Mutating a minibinder against the glycine--tRNA ligase beta subunit

The target is the glycine--tRNA ligase beta subunit from Gammaproteobacteria, or possibly one domain of it.

Target sequence: MLICAQIETGAEANLHAAIAAASSTITPLLATRSYVDVLKHLADLRAPVDAFFEGVMVMVDDTAKRRNRLSLLAQLRRMFLEVADISLLHNVA

Starting binder, 64 residues: SENHEAFIRLLELVARVVKAEKPSLKPKYSKKYLEKMKKRIRNATVEEGVQLILEFRLDVKASL

Structure prediction before any mutation:
Amino acid sequence: MLICAQIETGAEANLHAAIAAASSTITPLLATRSYVDVLKHLADLRAPVDAFFEGVMVMVDDTAKRRNRLSLLAQLRRMFLEVADISLLHNVA
Amino acid sequence: SENHEAFIRLLELVARVVKAEKPSLKPKYSKKYLEKMKKRIRNATVEEGVQLILEFRLDVKASL
């Protein structure tokens, strides 16, 4: 029975930090078209994502918790979409 | 190779995230589709594998 501020569990906070770190790391790699390294860094998010799903229920009744957890997943999906869009534009050109 | 397995981890990761995010989505990707993509990645060069991941079309485009 934790208060809301502590419901961002270690796994949830770790995923949030991992997404932010990956974004910072891949930005210069995208600029140099280092797509193998970009995709490898994205793939390294597998472990914190798996820990998130094992330790955190996404579809919970608490609306605020549900929104926060879905927001993390949407950020990850959005980051993947941005990488894919940028790479496809470079290959077409 | 290490790169090919990383690409497969990423494929599975994105599929898991999308399904958890939108569980009511129609099955735009199936277990068969994912296994076909994994086989294509494993049989490709590293550069071709990058292209396959970038062309990967789980519900990512369909969620526009």

All structures and outcomes described here are computational predictions, and none has been tested by experiment.

What does L13V/V14G do in the binder's first helix? It makes a far poorer predicted binder, and the starting design remains the running best. Binder L13 originally lies against target L45, R46 and V49, while binder V14 touches target F80. The mutant cannot be placed reliably on the target, so its new contacts are unknown. Both mutations remove hydrophobic bulk, and glycine also tends to loosen a helix, but their separate effects cannot be told apart.

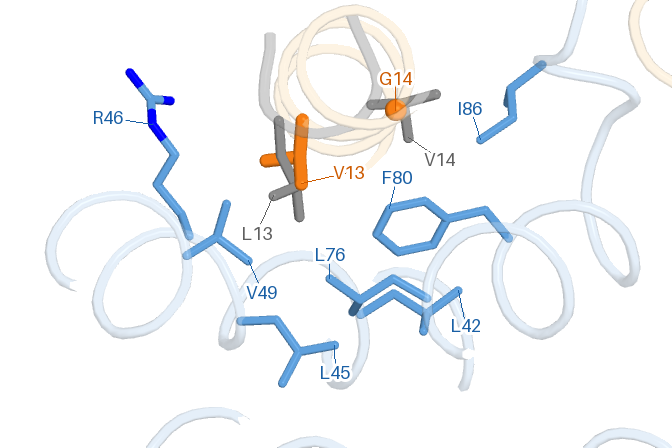
L13V/V14G, with old side chains in gray, new ones in orange, and target residues including L45, R46, V49 and F80 in blue. In every panel, a dashed line is a polar contact in that particular model; only those that persist from model to model count as bonds in the text.

How does A20S fare, further along the same helix? This mutant is a much poorer predicted binder and is dropped. The methyl group of binder A20 rests against the ring of target F53, whereas with serine no dependable binding arrangement emerges. A likely reason is that the added hydroxyl enters a nonpolar spot, where it would give up water without finding a good hydrogen-bond partner.

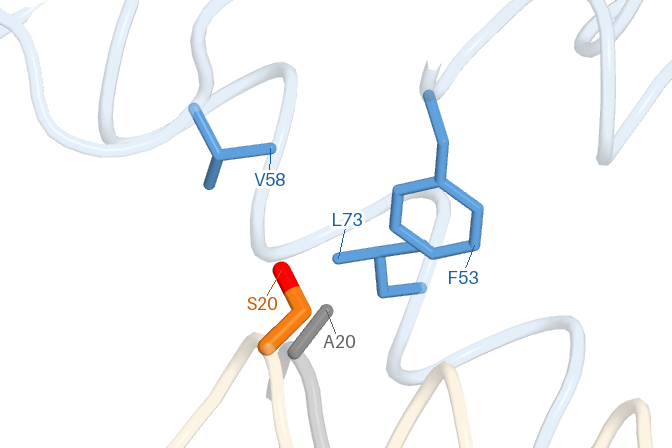
A20S beside target F53, V58 and L73.

What happens with V46S, in the fourth helix? The result is a far poorer predicted binder than the starting design, so valine stays. Binder V46 sits against target V36, but the serine only grazes target V92, and the binder shifts. Some contacts form elsewhere, while others go, including the hydrogen bond from binder N3 to target K40. The pairing of the two valines probably helps hold this end of the interface in position.

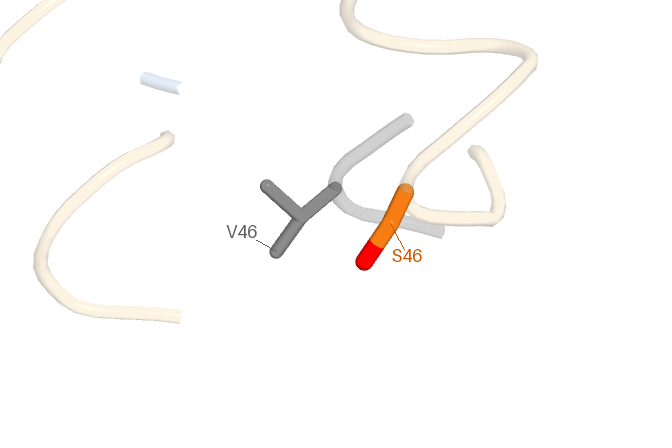
V46S, with the old binder laid onto the new pose and no target residue near enough to draw.

And A15V, back in the first helix? It gives a better predicted binder and becomes the running best. Neither alanine nor valine here keeps a consistent contact with the target. The differences appear elsewhere: binder E21 now touches target L73 and hydrogen-bonds to the backbone of target A74, and binder K61 forms a salt bridge with target D85. The effect seems indirect, perhaps a small adjustment in how the binder's helices sit together.

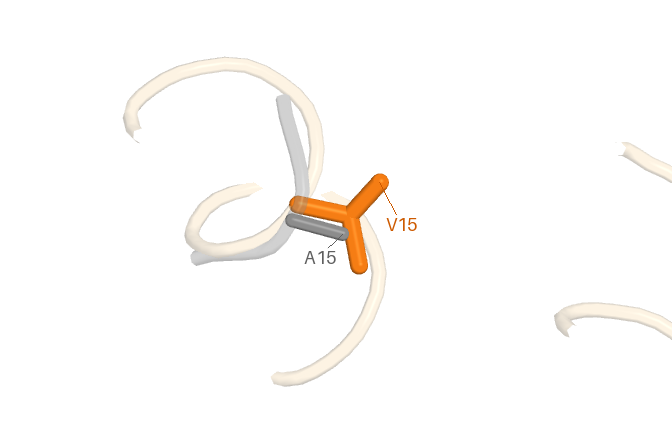
A15V, with no target residue close enough to show.

What comes of combining A6G/E21H? The pair yields a much poorer predicted binder than the running best and is discarded. Before the change, binder A6 touches target K40, and binder E21 has a salt bridge to target R77 along with its contacts to L73 and A74. Afterwards the model finds no trustworthy placement. Histidine lacks glutamate's negative charge, and glycine removes a contact surface while making the helix more flexible, so either could be responsible.

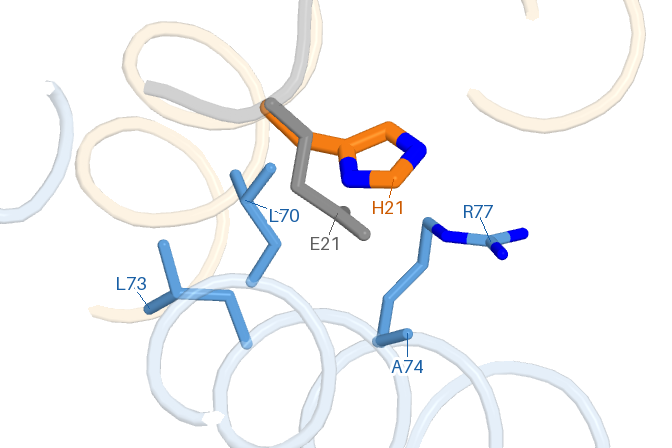
E21H, one of the two mutations, with target L70, L73, A74 and R77.

Where does L58Q leave the design? It is a better predicted binder, and the running best now carries A15V/L58Q. Binder L58, in the fourth helix, touches target L88, while the glutamine has no lasting partner on the target. Binder E21 also loses its hydrogen bond to target A74, so the contacts do not explain the gain. A polar side chain may simply suit this position if it is largely exposed to water.

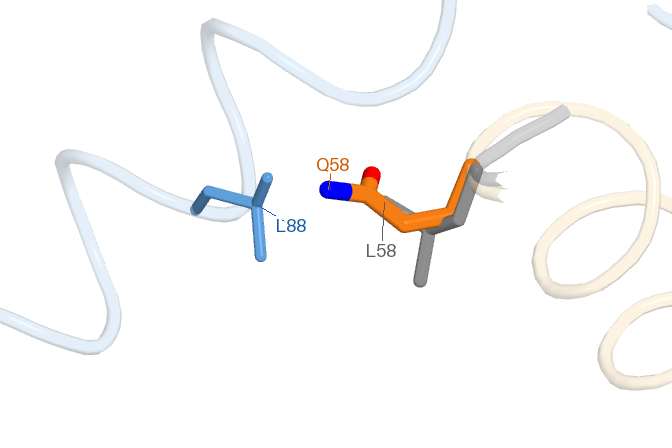
L58Q next to target L88.

What about N3D/Q58L, which adds a negative charge to the first helix and restores that leucine? This is a poorer predicted binder, and neither mutation is kept. Binder N3 hydrogen-bonds to target K40, and aspartate turns that link into a salt bridge. The restored leucine makes no regular contact, and binder V17 and V60 lose touch with target L76 and L81, respectively. Undoing L58Q plausibly contributes to the decline, which leaves the effect of N3D alone unknown.

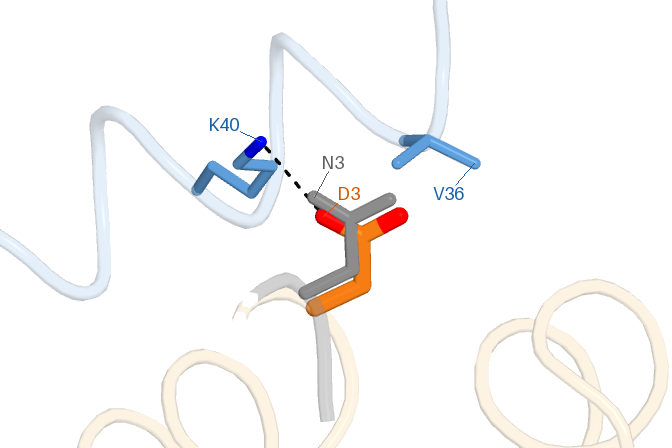
The N3D half of the pair, with target V36 and K40.

How does the fourth helix respond to I53M? A far poorer predicted binder results, and isoleucine is retained. Binder I53 lies against target L39 and F80, whereas methionine meets target A84, D85 and L88 in a shifted pose. In the first helix, binder N3 and A6 come away from target K40, and binder F7 from target L39. Both side chains are hydrophobic, which suggests that the compact, branched shape of isoleucine matters here.

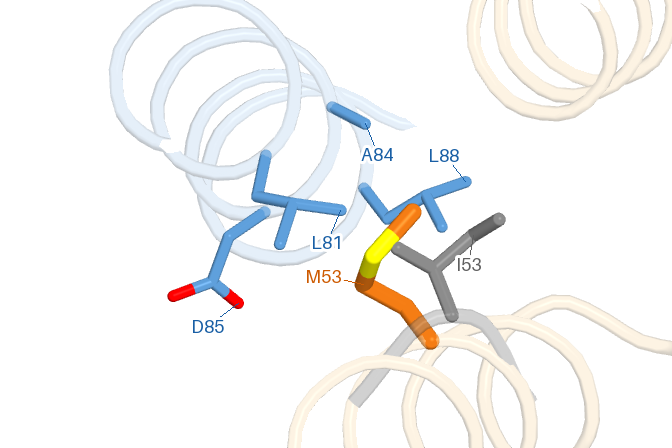
I53M, with the old binder overlaid on the new pose, near target L81, A84, D85 and L88.

What is the effect of A20V/K61E? The mutant is a much poorer predicted binder and is set aside. In the running best, binder A20 touches target F53 and binder K61 pairs with target D85, but the mutant has no reliable pose to compare. Valine may crowd the first site, and glutamate could repel the aspartate at the second. This mutant alone cannot separate those possibilities.

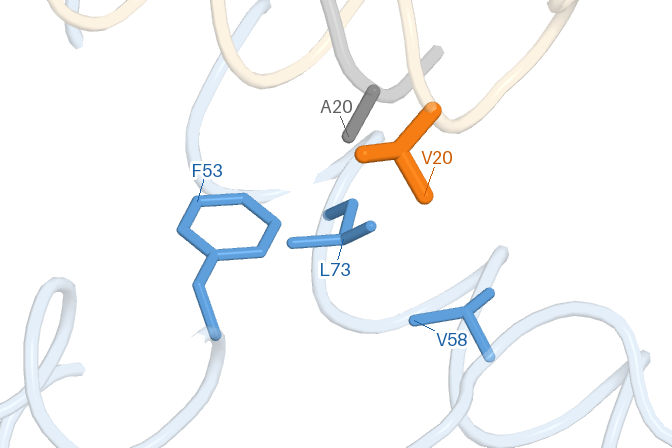
A20V from the double mutant, with target F53, V58 and L73.

What does A20V do by itself? It too makes a far poorer predicted binder, so alanine stays. Valine keeps the contact with target F53 and also reaches target V58 and L73, but binder V17 loses target L76. The larger side chain may prop the helix away from its neighboring contacts. Taken with A20S, this suggests that the position needs to be both small and nonpolar, and that touching more residues need not mean a better fit.

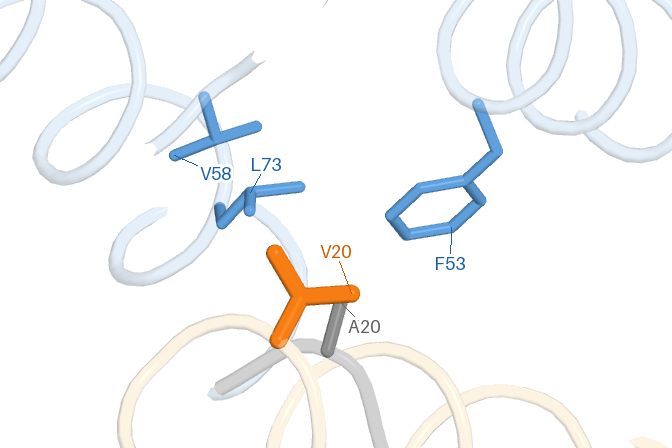
A20V alone, among target F53, V58 and L73.

How does V14L compare with the running best? It is a poorer predicted binder and is not carried forward. Leucine touches target F80 just as valine does, yet binder L10 loses its own contact with that ring, and binder L13 and V17 both separate from target L76. The extra length probably disturbs a patch where several side chains already fit closely together.

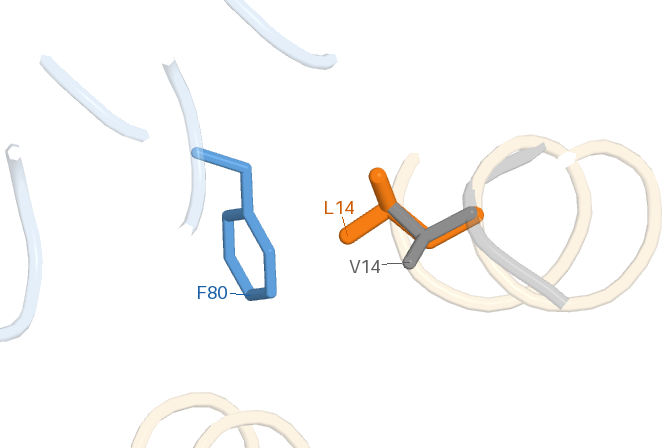
V14L against target F80.

What follows from E12I/R57L, which replaces two charged residues with hydrophobic ones? The design becomes a far poorer predicted binder, and both mutations are dropped. Binder E12, in the first helix, has a salt bridge to target R46. Binder R57, in the fourth, lies along target F80, L81 and A84, hydrogen-bonds to the L81 backbone and pairs with D85. Neither replacement holds on to the target, and the binder moves. The lost polar links probably help set its orientation, though the share of each is unknown.

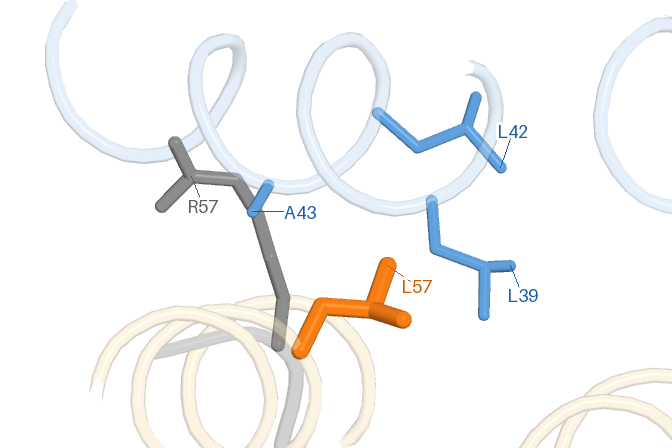
R57L, with the old binder superimposed on the new pose, and target L39, L42 and A43.

What if E21K reverses a charge in the first helix? That gives a poorer predicted binder, so glutamate remains. Binder E21 touches target L73 and forms a salt bridge with target R77. Lysine still lies against R77, but now brings one positive charge close to another. Binder E2 gains a salt bridge to target K40 and binder V17 reaches target F53, while binder L13 loses target L76. Exchanging attraction for repulsion at R77 is the likeliest cause of the decline.

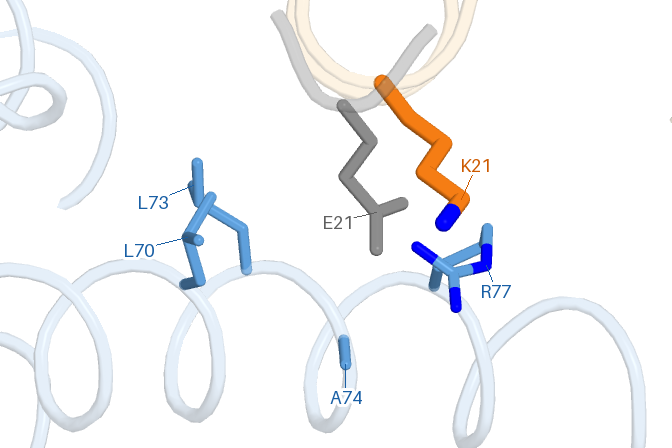
E21K facing target L70, L73, A74 and R77.

How does R40K play out in the binder's third helix? The mutant is about as good a predicted binder as the running best, which stays unchanged. Neither side chain has a persistent contact with the target, although binder E21 regains its hydrogen bond to the backbone of target A74. Little change is a reasonable outcome for a swap that preserves charge away from the interface.

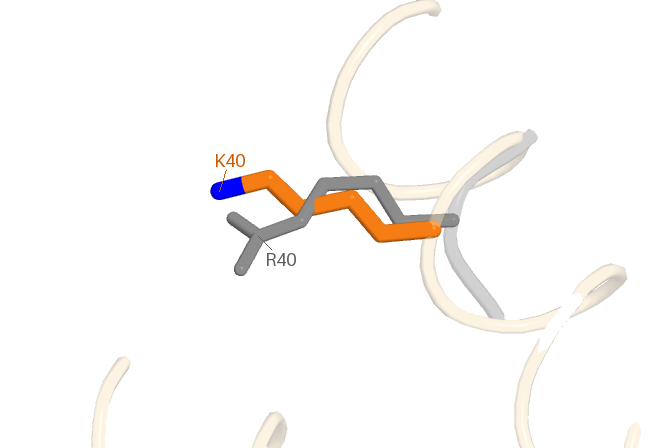
Binder R40K, with no target residue within drawing range.

What do the aromatic residues of F7Y/L64W bring? They produce a better predicted binder, which takes over as the running best. In the first helix, tyrosine keeps phenylalanine's contact with target L39, and at the binder's tail, tryptophan keeps leucine's contact with target R77. Binder L13 additionally reaches target V49, and binder E21 reaches target A74. Tryptophan's broad ring may suit the flat, charged end of arginine, but neither mutation is tested alone, so the credit belongs to the pair.

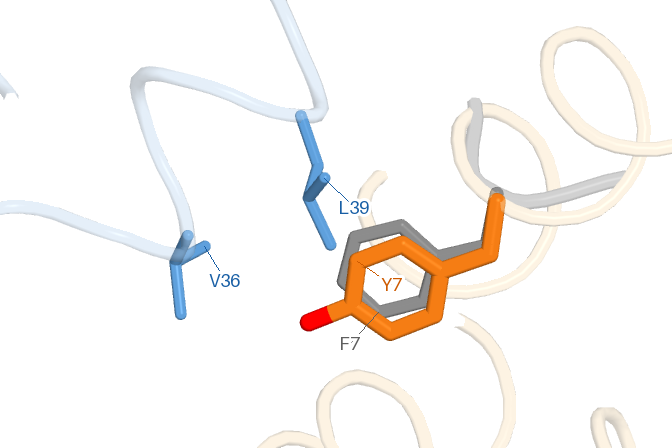
F7Y from the paired mutations, with target V36 and L39.

And what of V50H, in the fourth helix? It is a much poorer predicted binder and is rejected. Binder V50 touches both target V36 and L39, whereas histidine keeps only L39. Nearby, binder V46 loses target V36 and binder I53 loses target L39, and binder L13 also parts from target V49. A larger, more polar ring seems to disrupt this cluster of hydrophobic side chains.

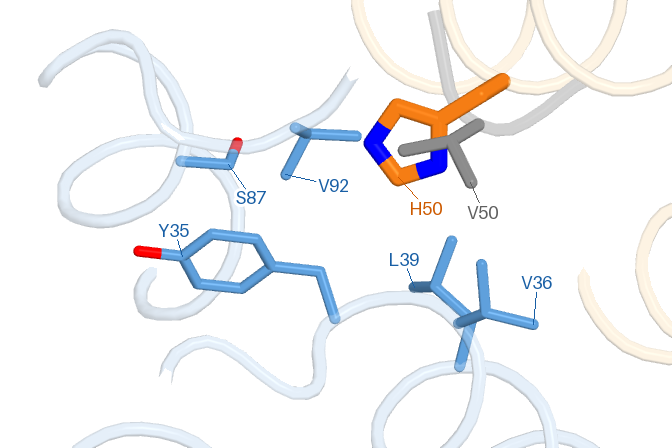
V50H with target Y35, V36, L39, S87 and V92.

The best design overall carries F7Y/A15V/L58Q/L64W. It is a far better predicted binder than the starting design, and its interface is modelled with confidence.

Its sequence: SENHEAYIRLLELVVRVVKAEKPSLKPKYSKKYLEKMKKRIRNATVEEGVQLILEFRQDVKASW

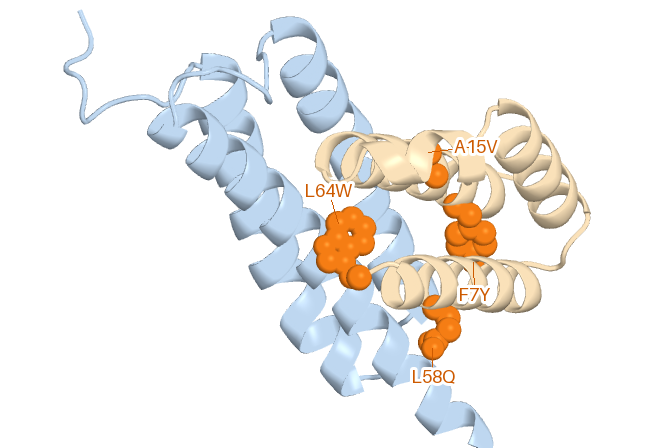
The whole final complex, with the target in pale blue, the binder in pale orange, and side chains that differ from the start as orange spheres.

For this target, the predictions favor two helices that present a closely fitted hydrophobic face. On the binder's first helix, L10, L13, V14 and V17 cover a surface that includes target L39, L45, V49, L76 and F80, and binder position 20 does best with a small alanine against target F53. On the fourth helix, the branched side chains of binder V46, V50 and I53 cover target V36, L39 and F80.

Around that core, the predictions favor complementary charges: binder E12 opposite target R46, binder R16 opposite target D50, and binder E21 opposite target R77, with binder R57 hydrogen-bonding to the backbone of target L81. They also favor binder Y7 and W64 together, and V15 and Q58 despite their lack of steady target contacts. The binder changes to avoid are shrinking positions 13 and 14 together, adding bulk or length at 14, 20 or 53, putting polar side chains at 20, 46 or 50, removing the charges at 12 and 57 together, and placing a positive charge at 21.